Biochemist: How does a binder grip a surface crowded with glutamate and aspartate, whose carboxylates are costly to take out of water? That is the problem at this site on an MmcQ-like protein from Actinomycetota.

The target sequence is: MISEDDVRQRALTLPEAHASAHFDNADLRVRNKIFASLPAGAGTVMLRLSPQDQAELLAEDPATFSAPDNHWGRQGWTSARLDRVDPVQLGELLTEAWRLRAPRRLVTAFDARHGDTPD

The starting nanobody is: EVQLVESGGGLVKPGGSLRLSCAASGFTLSTNTNFWFRQAPGKEREFVSAIRRDGIPTYADSVKGRFTISRDNAKNSLYLQMNSLRAEDTAVYYCVTRTSNYYRLKKYWGQGTLVTVSS

Computed backbone of the complex, before any changes:
């Protein structure tokens, strides 16, 4: 299904995204702000989402999405199981996480290139 | 242009059934996550049900076992079968789609259809 490498490669297509290794995790950053994390061996990706988007995901698919019961969860950090998440949805969620952390100029340029039209 | 048009609302006695429909145009429902939300007078909108691209449904606890979400891809339509209706199900029901263009999350809302459950 979705591998950690798949997540990493998809995230690195986003403007100025880069990977940073920590002791047990791989962090995905834009301008040194973490927007996603891959805890080693967990089979999940952690995504920094808005609390509103988080709440909707937890309601719609609790078997796939969860949040830590702590300060990080309240900030919008959301876990997605790689063996359950829809790959297209994951790409969208990675982009949304990046959008929340990226400088406004990057987001504006990105959105202008990709439009606001549904598929 | 993207449109979601709900129908099927009406007056029904407690214990009765209704089937809500939502016709989509300007985009394909099956490539997106689709939702039913509702809003009772004087209350905030609340999640009722969702169906993923892969067809997996989820439900709010208050409607589990009574409501069934479904999607007809050939008709590009979303449905909510509501059985064993109760007075507290009285609300305006909204068809909602979170669009997927791989780069952006955007939600489109229908105008709503009123369901009244009353003796």
């Amino acid at each position: 299904m979705i591998s950690e490498d798949d997540v990493r490669q998809r995230a690195l297509t986003l403007p100025e995204a880069h990977a940073s290794a920590h002791f047990d995790n791989a962090d995905l950053r834009v301008r040194n702000k973490i927007f996603a994390s891959l805890p080693a061996g967990a089979g999940t990706v952690m995504l920094r989402l808005s609390p509103q988007d988080q709440a909707e995901l937890l309601a719609e698919d609790p078997a796939t999405f969860s949040a830590p019961d702590n300060h990080w969860g309240r900030q919008g950090w959301t876990s997605a199981r790689l063996d359950r998440v829809d790959p297209v949805q994951l790409g969208e969620l990675l982009t949304e996480a990046w959008r929340l952390r990226a400088p406004r100029r990057l987001v504006t340029a990105f959105d202008a290139r990709h439009g606001d039209t549904p598929d | 242009e993207v449109q979601l048009v709900e129908s099927g609302g009406g007056l029904v006695k407690p214990g009765g059934s209704l089937r809500l429909s939502c016709a989509a145009s300007g985009f394909t429902l099956s490539t997106n996550t689709n939702f039913w939300f509702r809003q009772a007078p004087g209350k905030e909108r609340e999640f009722v049900s969702a169906i993923r691209r892969d067809g997996i449904p989820t439900y709010a606890d208050s409607v589990k076992g009574r409501f069934t979400i479904s999607r007809d891809n050939a008709k590009n339509s979303l449905y909510l079968q509501m059985n064993s209706l109760r007075a507290e199900d009285t609300a305006v029901y909204y068809c909602v789609t979170r669009t997927s263009n791989y780069y952006r999350l955007k939600k489109y809302w229908g105008q709503g259809t009123l369901v009244t459950v009353s003796s």

Structural biologist: The structures and all effects on binding are computed, being a model's judgment of the interface rather than measurements. Numbering is sequential along each chain and follows no antibody scheme.

The nanobody starts by meeting acid with base. Its Arg52 and Arg53 in CDR2 pair with target Asp61 and Asp86, respectively. In CDR3, Arg98 pairs with target Glu60, Arg104 with target Asp111 and Asp116, and Lys107 with target Glu56. Binder Phe35, Phe47 and Thr58 also gather around target Glu60.

Biochemist: With that design as the baseline, what does p.Thr58Asp/p.Arg98Leu do?

Structural biologist: Predicted binding is weaker, and the model cannot place this variant reliably. The substitutions remove a salt bridge to target Glu60 and put a carboxylate where threonine touches that same acid. Repulsion is plausible, but neither change can be blamed alone.

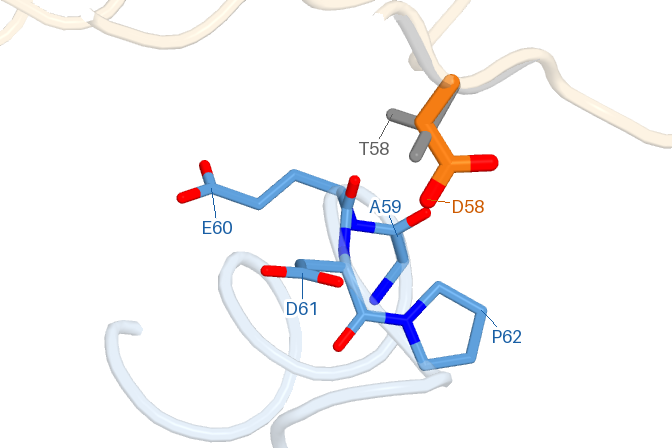
The p.Thr58Asp substitution, laid onto the baseline pose near target Glu60 and Asp61, with the old side chain gray, the new one orange and target residues blue. Throughout, dashed lines are the polar contacts of just the one model drawn; the text follows the consensus of the predictions, so the two can differ.

Biochemist: And p.Thr58Asn?

Structural biologist: It gives a predicted gain and becomes the baseline. Like threonine, the neutral amide rests against target Glu60 and hydrogen-bonds to its backbone, so the contacts do not explain the difference.

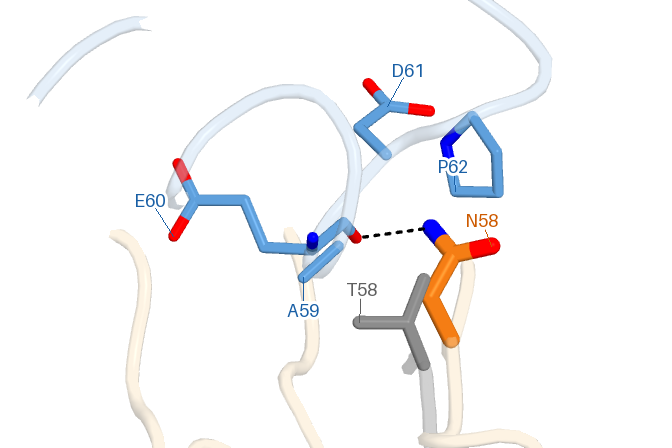
The p.Thr58Asn substitution beside target Ala59 through Pro62.

Biochemist: What about p.Arg53Tyr, also in CDR2?

Structural biologist: Predicted binding is essentially unchanged, so arginine stays. Tyrosine lies against target Asp86, giving up the salt bridge there and a contact with target Val88. Gains elsewhere may compensate, including contacts from binder Asn58 to target Ala59 and Pro62.

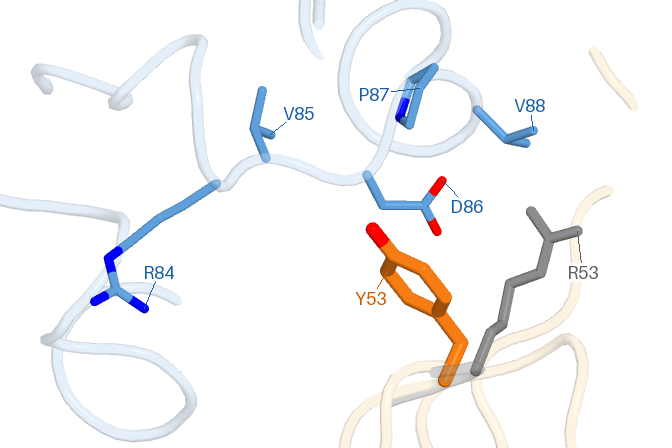
The p.Arg53Tyr substitution with target Arg84, Asp86 and Val88.

Biochemist: How does p.Leu105Ser fare in CDR3?

Structural biologist: It outperforms the baseline in silico and is kept. Leucine touches target Glu92 and Glu96, serine only Glu92. Meanwhile binder Tyr102 gains a backbone-to-backbone hydrogen bond with target Glu92, and binder Tyr103 reaches target Thr95. A small polar residue may suit these acids better and let the loop settle against the helix.

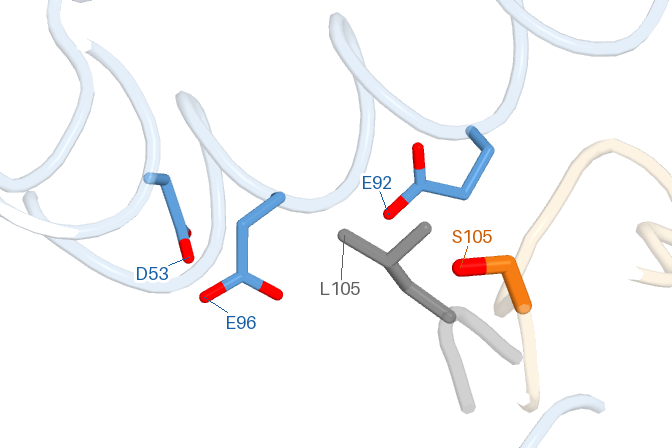
The p.Leu105Ser substitution with target Asp53, Glu92 and Glu96.

Biochemist: What happens with p.Tyr103Leu in the same loop?

Structural biologist: That is a predicted loss. Leucine retains the backbone hydrogen bond to target Arg99 and contacts with target Phe110 and His114, but no longer meets target Thr95. Its branched aliphatic shape may fit beside those rings less well than tyrosine does.

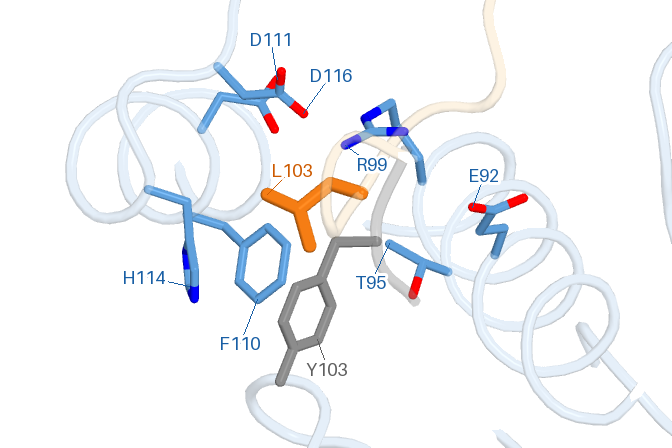
The p.Tyr103Leu substitution with target Thr95, Phe110 and His114.

Biochemist: And the pair p.Phe35Leu/p.Thr99Val?

Structural biologist: Predicted binding is stronger, and both carry forward. In CDR1, Leu35 touches target Glu60 as phenylalanine does. In CDR3, Val99 makes a nonpolar contact with target Pro118, whereas threonine has no consistent partner. That contact could help, but the credit cannot be divided between the substitutions.

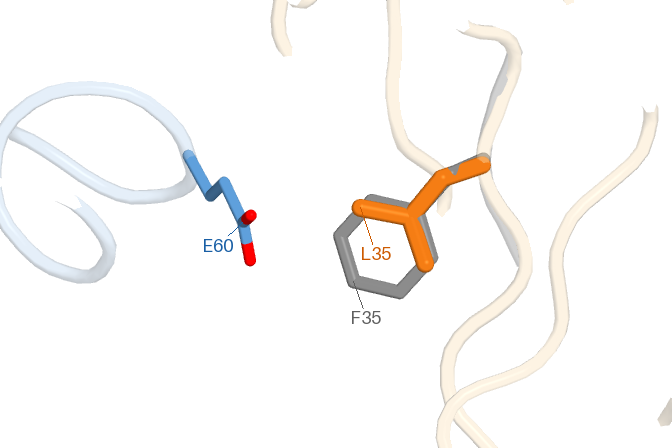
The p.Phe35Leu substitution beside target Glu60.

Biochemist: What does p.Leu35Asn do from there?

Structural biologist: Predicted binding is sharply reduced. Asparagine only grazes target Glu60, and binder Arg98 loses its salt bridge to that residue. Binder Asn101 also leaves target Pro118, and Tyr102 loses its backbone bond with target Glu92. I infer that a hydrophobic side chain at position 35 helps organize the binding face.

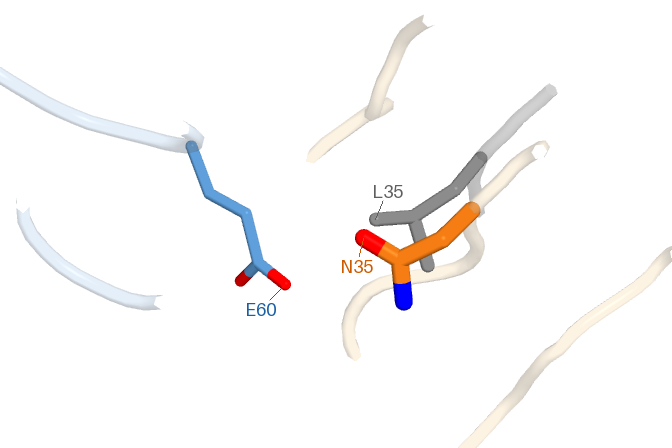
The p.Leu35Asn substitution beside target Glu60.

Biochemist: How about p.Tyr102Trp/p.Arg104Gly in CDR3?

Structural biologist: By the model, this variant is less likely to bind. Tryptophan stays against target Arg10 and reaches Thr13 and Gly91, but loses target Val88 and the backbone bond with Glu92. Glycine forfeits arginine's salt bridge to target Asp111 and hydrogen bond to the Asp116 backbone. Either substitution could be responsible.

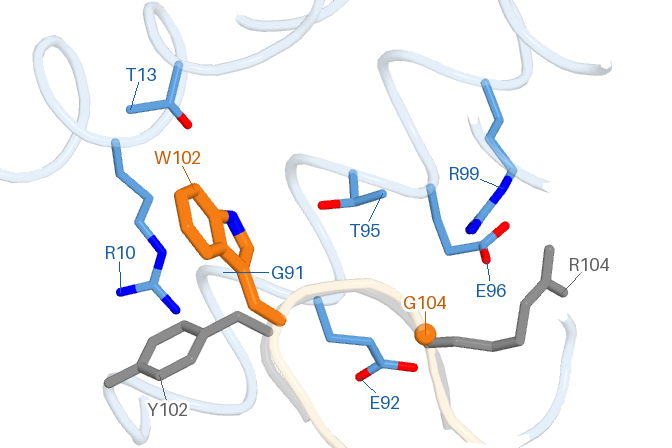
The p.Tyr102Trp/p.Arg104Gly pair with target Arg10, Thr13, Glu92 and Arg99.

Biochemist: What is the result for p.Tyr103His?

Structural biologist: It performs about like the baseline in silico, and tyrosine remains. Histidine preserves the backbone bond to target Arg99 and the contacts with target Phe110 and His114, so a smaller polar ring seems sufficient.

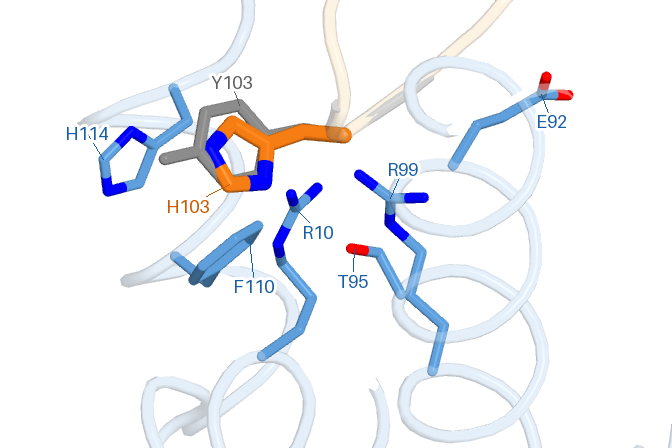
The p.Tyr103His substitution with target Arg99, Phe110 and His114.

Biochemist: And p.Ser105Met?

Structural biologist: It underperforms in silico. Serine sits against target Glu92, while methionine merely brushes target Asp53, Glu92 and Glu96. Binder Tyr102 gains a hydrogen bond to target Arg10 but loses its backbone bond to Thr95. Together with the leucine comparison, this suggests that greasy bulk fits this acidic patch poorly.

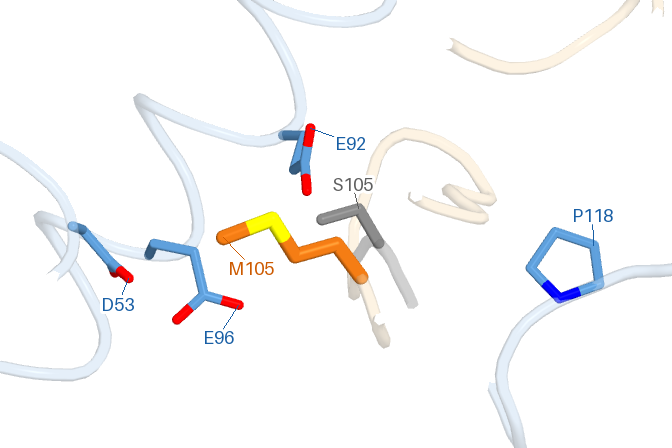
The p.Ser105Met substitution with target Asp53, Glu92 and Glu96.

Biochemist: What does a positive charge do in p.Tyr103Arg?

Structural biologist: Predicted binding holds roughly level, so the baseline stands. Arginine keeps tyrosine's contacts with target Arg99, Phe110 and His114. Leucine keeps those too, so they cannot be the whole explanation. The tolerated residues share a flat group with polar atoms, which may be what matters.

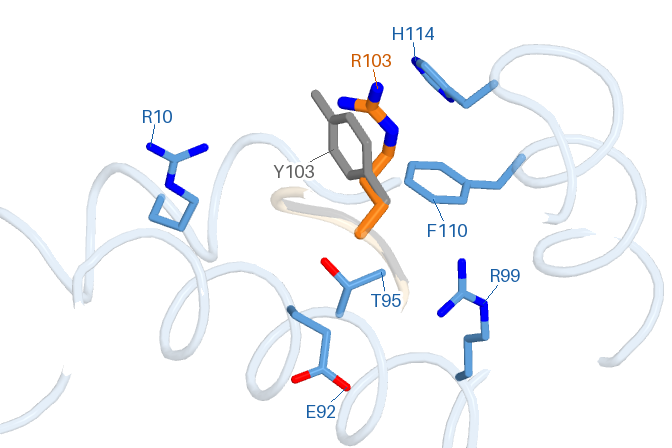
The p.Tyr103Arg substitution with target Arg99, Phe110 and His114.

Biochemist: What about the reversion p.Asn58Thr?

Structural biologist: There is no clear predicted change, and asparagine is retained. Threonine hydrogen-bonds to the backbone of target Glu60, asparagine to those of Ala59 and Glu60, and both touch target Pro62. Asparagine's earlier advantage apparently depends on the surrounding sequence.

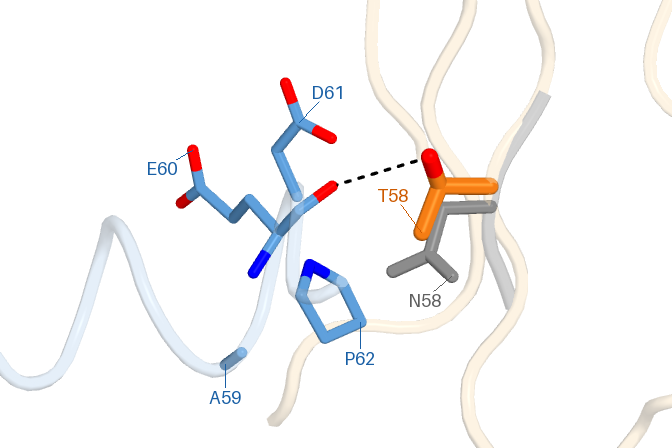
The p.Asn58Thr substitution beside target Ala59 through Pro62.

Biochemist: How does p.Arg53Tyr fare on the present baseline?

Structural biologist: Here predicted binding is improved, and tyrosine joins the baseline. The local trade is as before: the salt bridge to target Asp86 and contact with Val88 give way to tyrosine resting on Asp86. The intervening substitutions at binder positions 35, 99 and 105 may shift the balance, though these contacts do not show how.

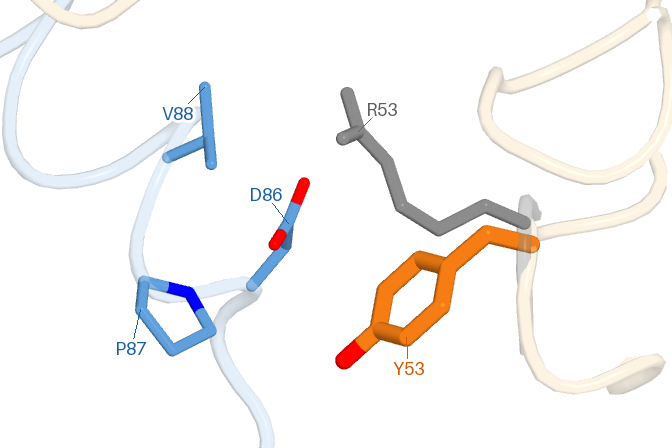
The p.Arg53Tyr substitution with target Asp86, Pro87 and Val88.

Biochemist: And p.Ala50His/p.Tyr102Asn?

Structural biologist: The predicted loss is large. In CDR2, Ala50 hardly reaches target Glu60, whereas histidine bonds to its backbone and presses against target Asp61. Binder Asn102 keeps backbone bonds to the target but loses the ring's contacts with target Arg10 and Val88. Crowding at one position or lost packing at the other may outweigh the added hydrogen bonding.

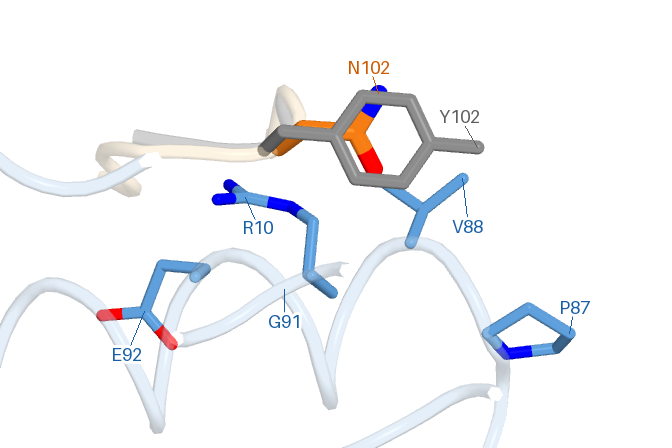
The p.Tyr102Asn substitution with target Arg10, Val88 and Glu92.

Biochemist: What comes of p.Leu35Gln/p.Asn58Ile?

Structural biologist: The variant is far less likely to bind, by the model, which finds no dependable arrangement for the complex. A polar side chain replaces the leucine against target Glu60, and a nonpolar one replaces the asparagine that bonds to the target backbone. Both are plausible mismatches, but their effects are not separated.

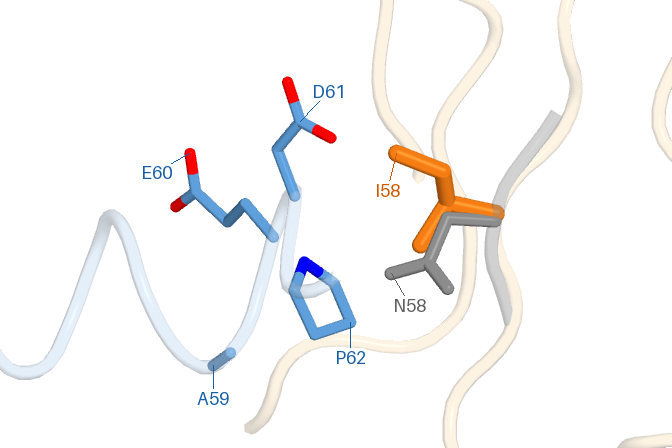
The p.Asn58Ile substitution, laid onto the baseline pose near target Ala59 through Pro62.

Biochemist: What about p.Ala50Tyr alone?

Structural biologist: Predicted binding is much weaker. Despite its size, tyrosine scarcely contacts target Asp61. Binder Leu35 loses target Glu60, framework Phe47 loses target Ala59, and binder Arg52 loses its salt bridge to target Asp61. New contacts form around target Asp86, suggesting that the bulk pushes the nanobody into a different seating.

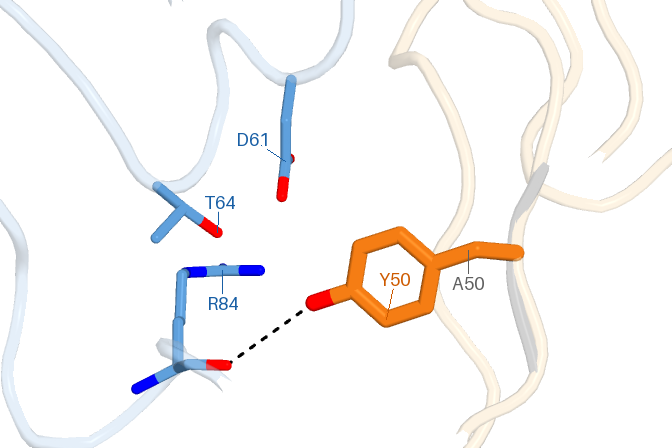
The p.Ala50Tyr substitution near target Asp61, Thr64 and Arg84, with the old binder laid onto the new pose.

Biochemist: And p.Leu35Asn, now that the binder carries Tyr53?

Structural biologist: Again there is a large predicted loss. This time asparagine maintains contact with target Glu60, but binder Asn58 loses its bond to that residue's backbone, and binder Tyr103 loses target Thr95. Simply touching the glutamate seems insufficient, and leucine's hydrophobic character is the likelier requirement.

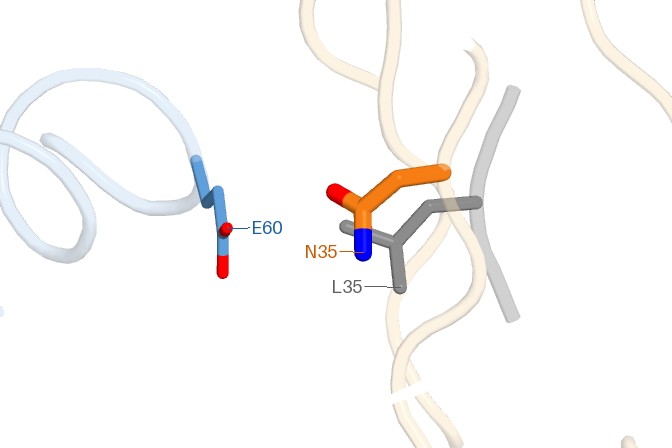
The p.Leu35Asn substitution next to target Glu60.

Biochemist: How does p.Tyr103Asn/p.Arg104Asn compare?

Structural biologist: It underperforms badly in silico, with no trustworthy docking. In the baseline, binder Tyr103 lies against target Thr95, Phe110 and His114, while Arg104 pairs with target Asp111 and bonds to the backbones of Gly115 and Asp116. Two short, neutral amides probably cannot span that surface, though their individual costs are unknown.

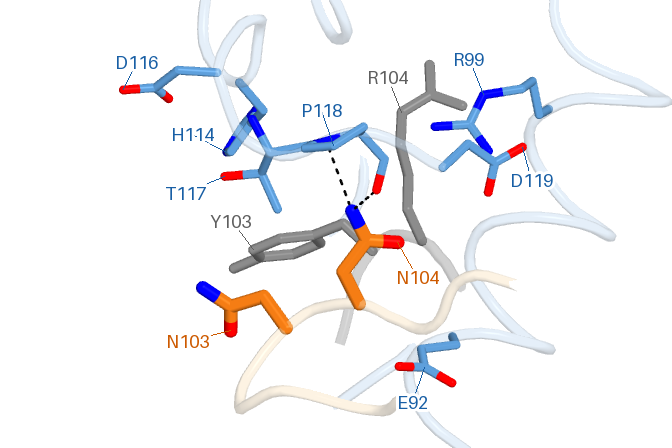
The p.Tyr103Asn/p.Arg104Asn pair with target Arg99, His114 and Asp116.

Biochemist: What does p.Tyr102Glu do?

Structural biologist: Predicted binding is reduced. Glutamate forms a salt bridge with target Arg10 and keeps the backbone bonds to target Glu92 and Thr95, but the ring's packing against target Arg10 and Val88 disappears. The ion pair apparently does not repay that loss, perhaps because the new carboxylate also lies near the target's acids.

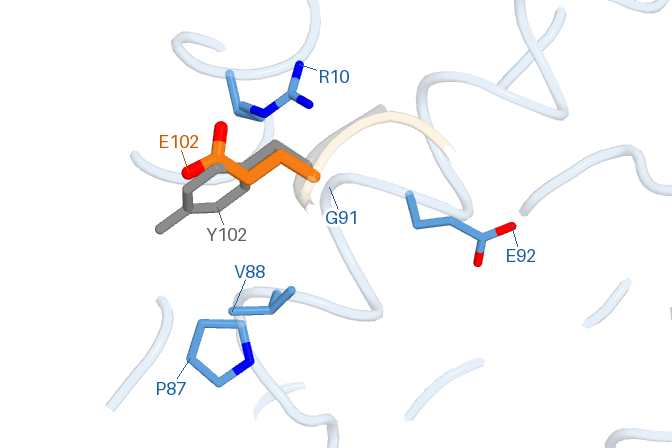
The p.Tyr102Glu substitution with target Arg10, Val88 and Glu92.

Biochemist: Which variant is best overall?

Structural biologist: The one carrying p.Phe35Leu/p.Arg53Tyr/p.Thr58Asn/p.Thr99Val/p.Leu105Ser. Its predicted binding is far stronger than that of the starting design, and its interface is modelled with confidence.

Its sequence is: EVQLVESGGGLVKPGGSLRLSCAASGFTLSTNTNLWFRQAPGKEREFVSAIRYDGIPNYADSVKGRFTISRDNAKNSLYLQMNSLRAEDTAVYYCVTRVSNYYRSKKYWGQGTLVTVSS

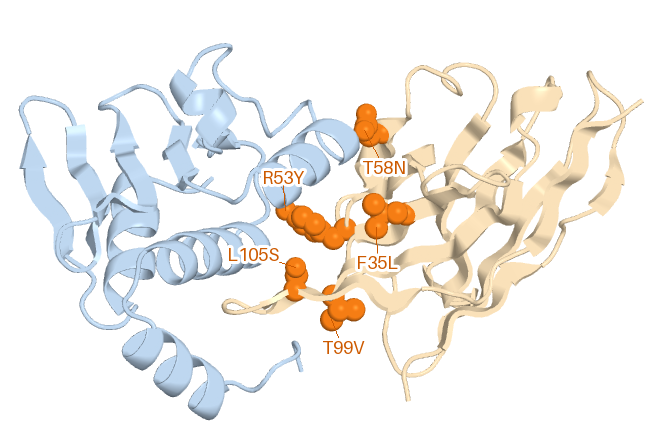
The whole final complex, with the target pale blue, the binder pale orange and side chains that differ from the start as orange spheres.

Biochemist: So what does this target want from a binder?

Structural biologist: Around target Glu60, the predictions favor hydrophobic support from binder Leu35 and Phe47, with Arg52, Arg98 and Lys107 pairing with the local acids. They favor a small residue at binder position 50 and a neutral hydrogen-bonding one, asparagine or threonine, at 58. Tyrosine at 53 matches or beats arginine, depending on the background.

In CDR3, they favor Tyr102 against target Arg10 and Val88, tyrosine, histidine or arginine at 103 against target Phe110 and His114, and a small polar serine at 105. The best variant also has Val99 on target Pro118 and Arg104 reaching target Asp111, although neither contribution is isolated.

The predictions disfavor asparagine at binder position 35, bulk at 50, glutamate at 102, leucine at 103 and large hydrophobic residues at 105. Even on this acidic surface, they favor a good fit over simply adding salt bridges.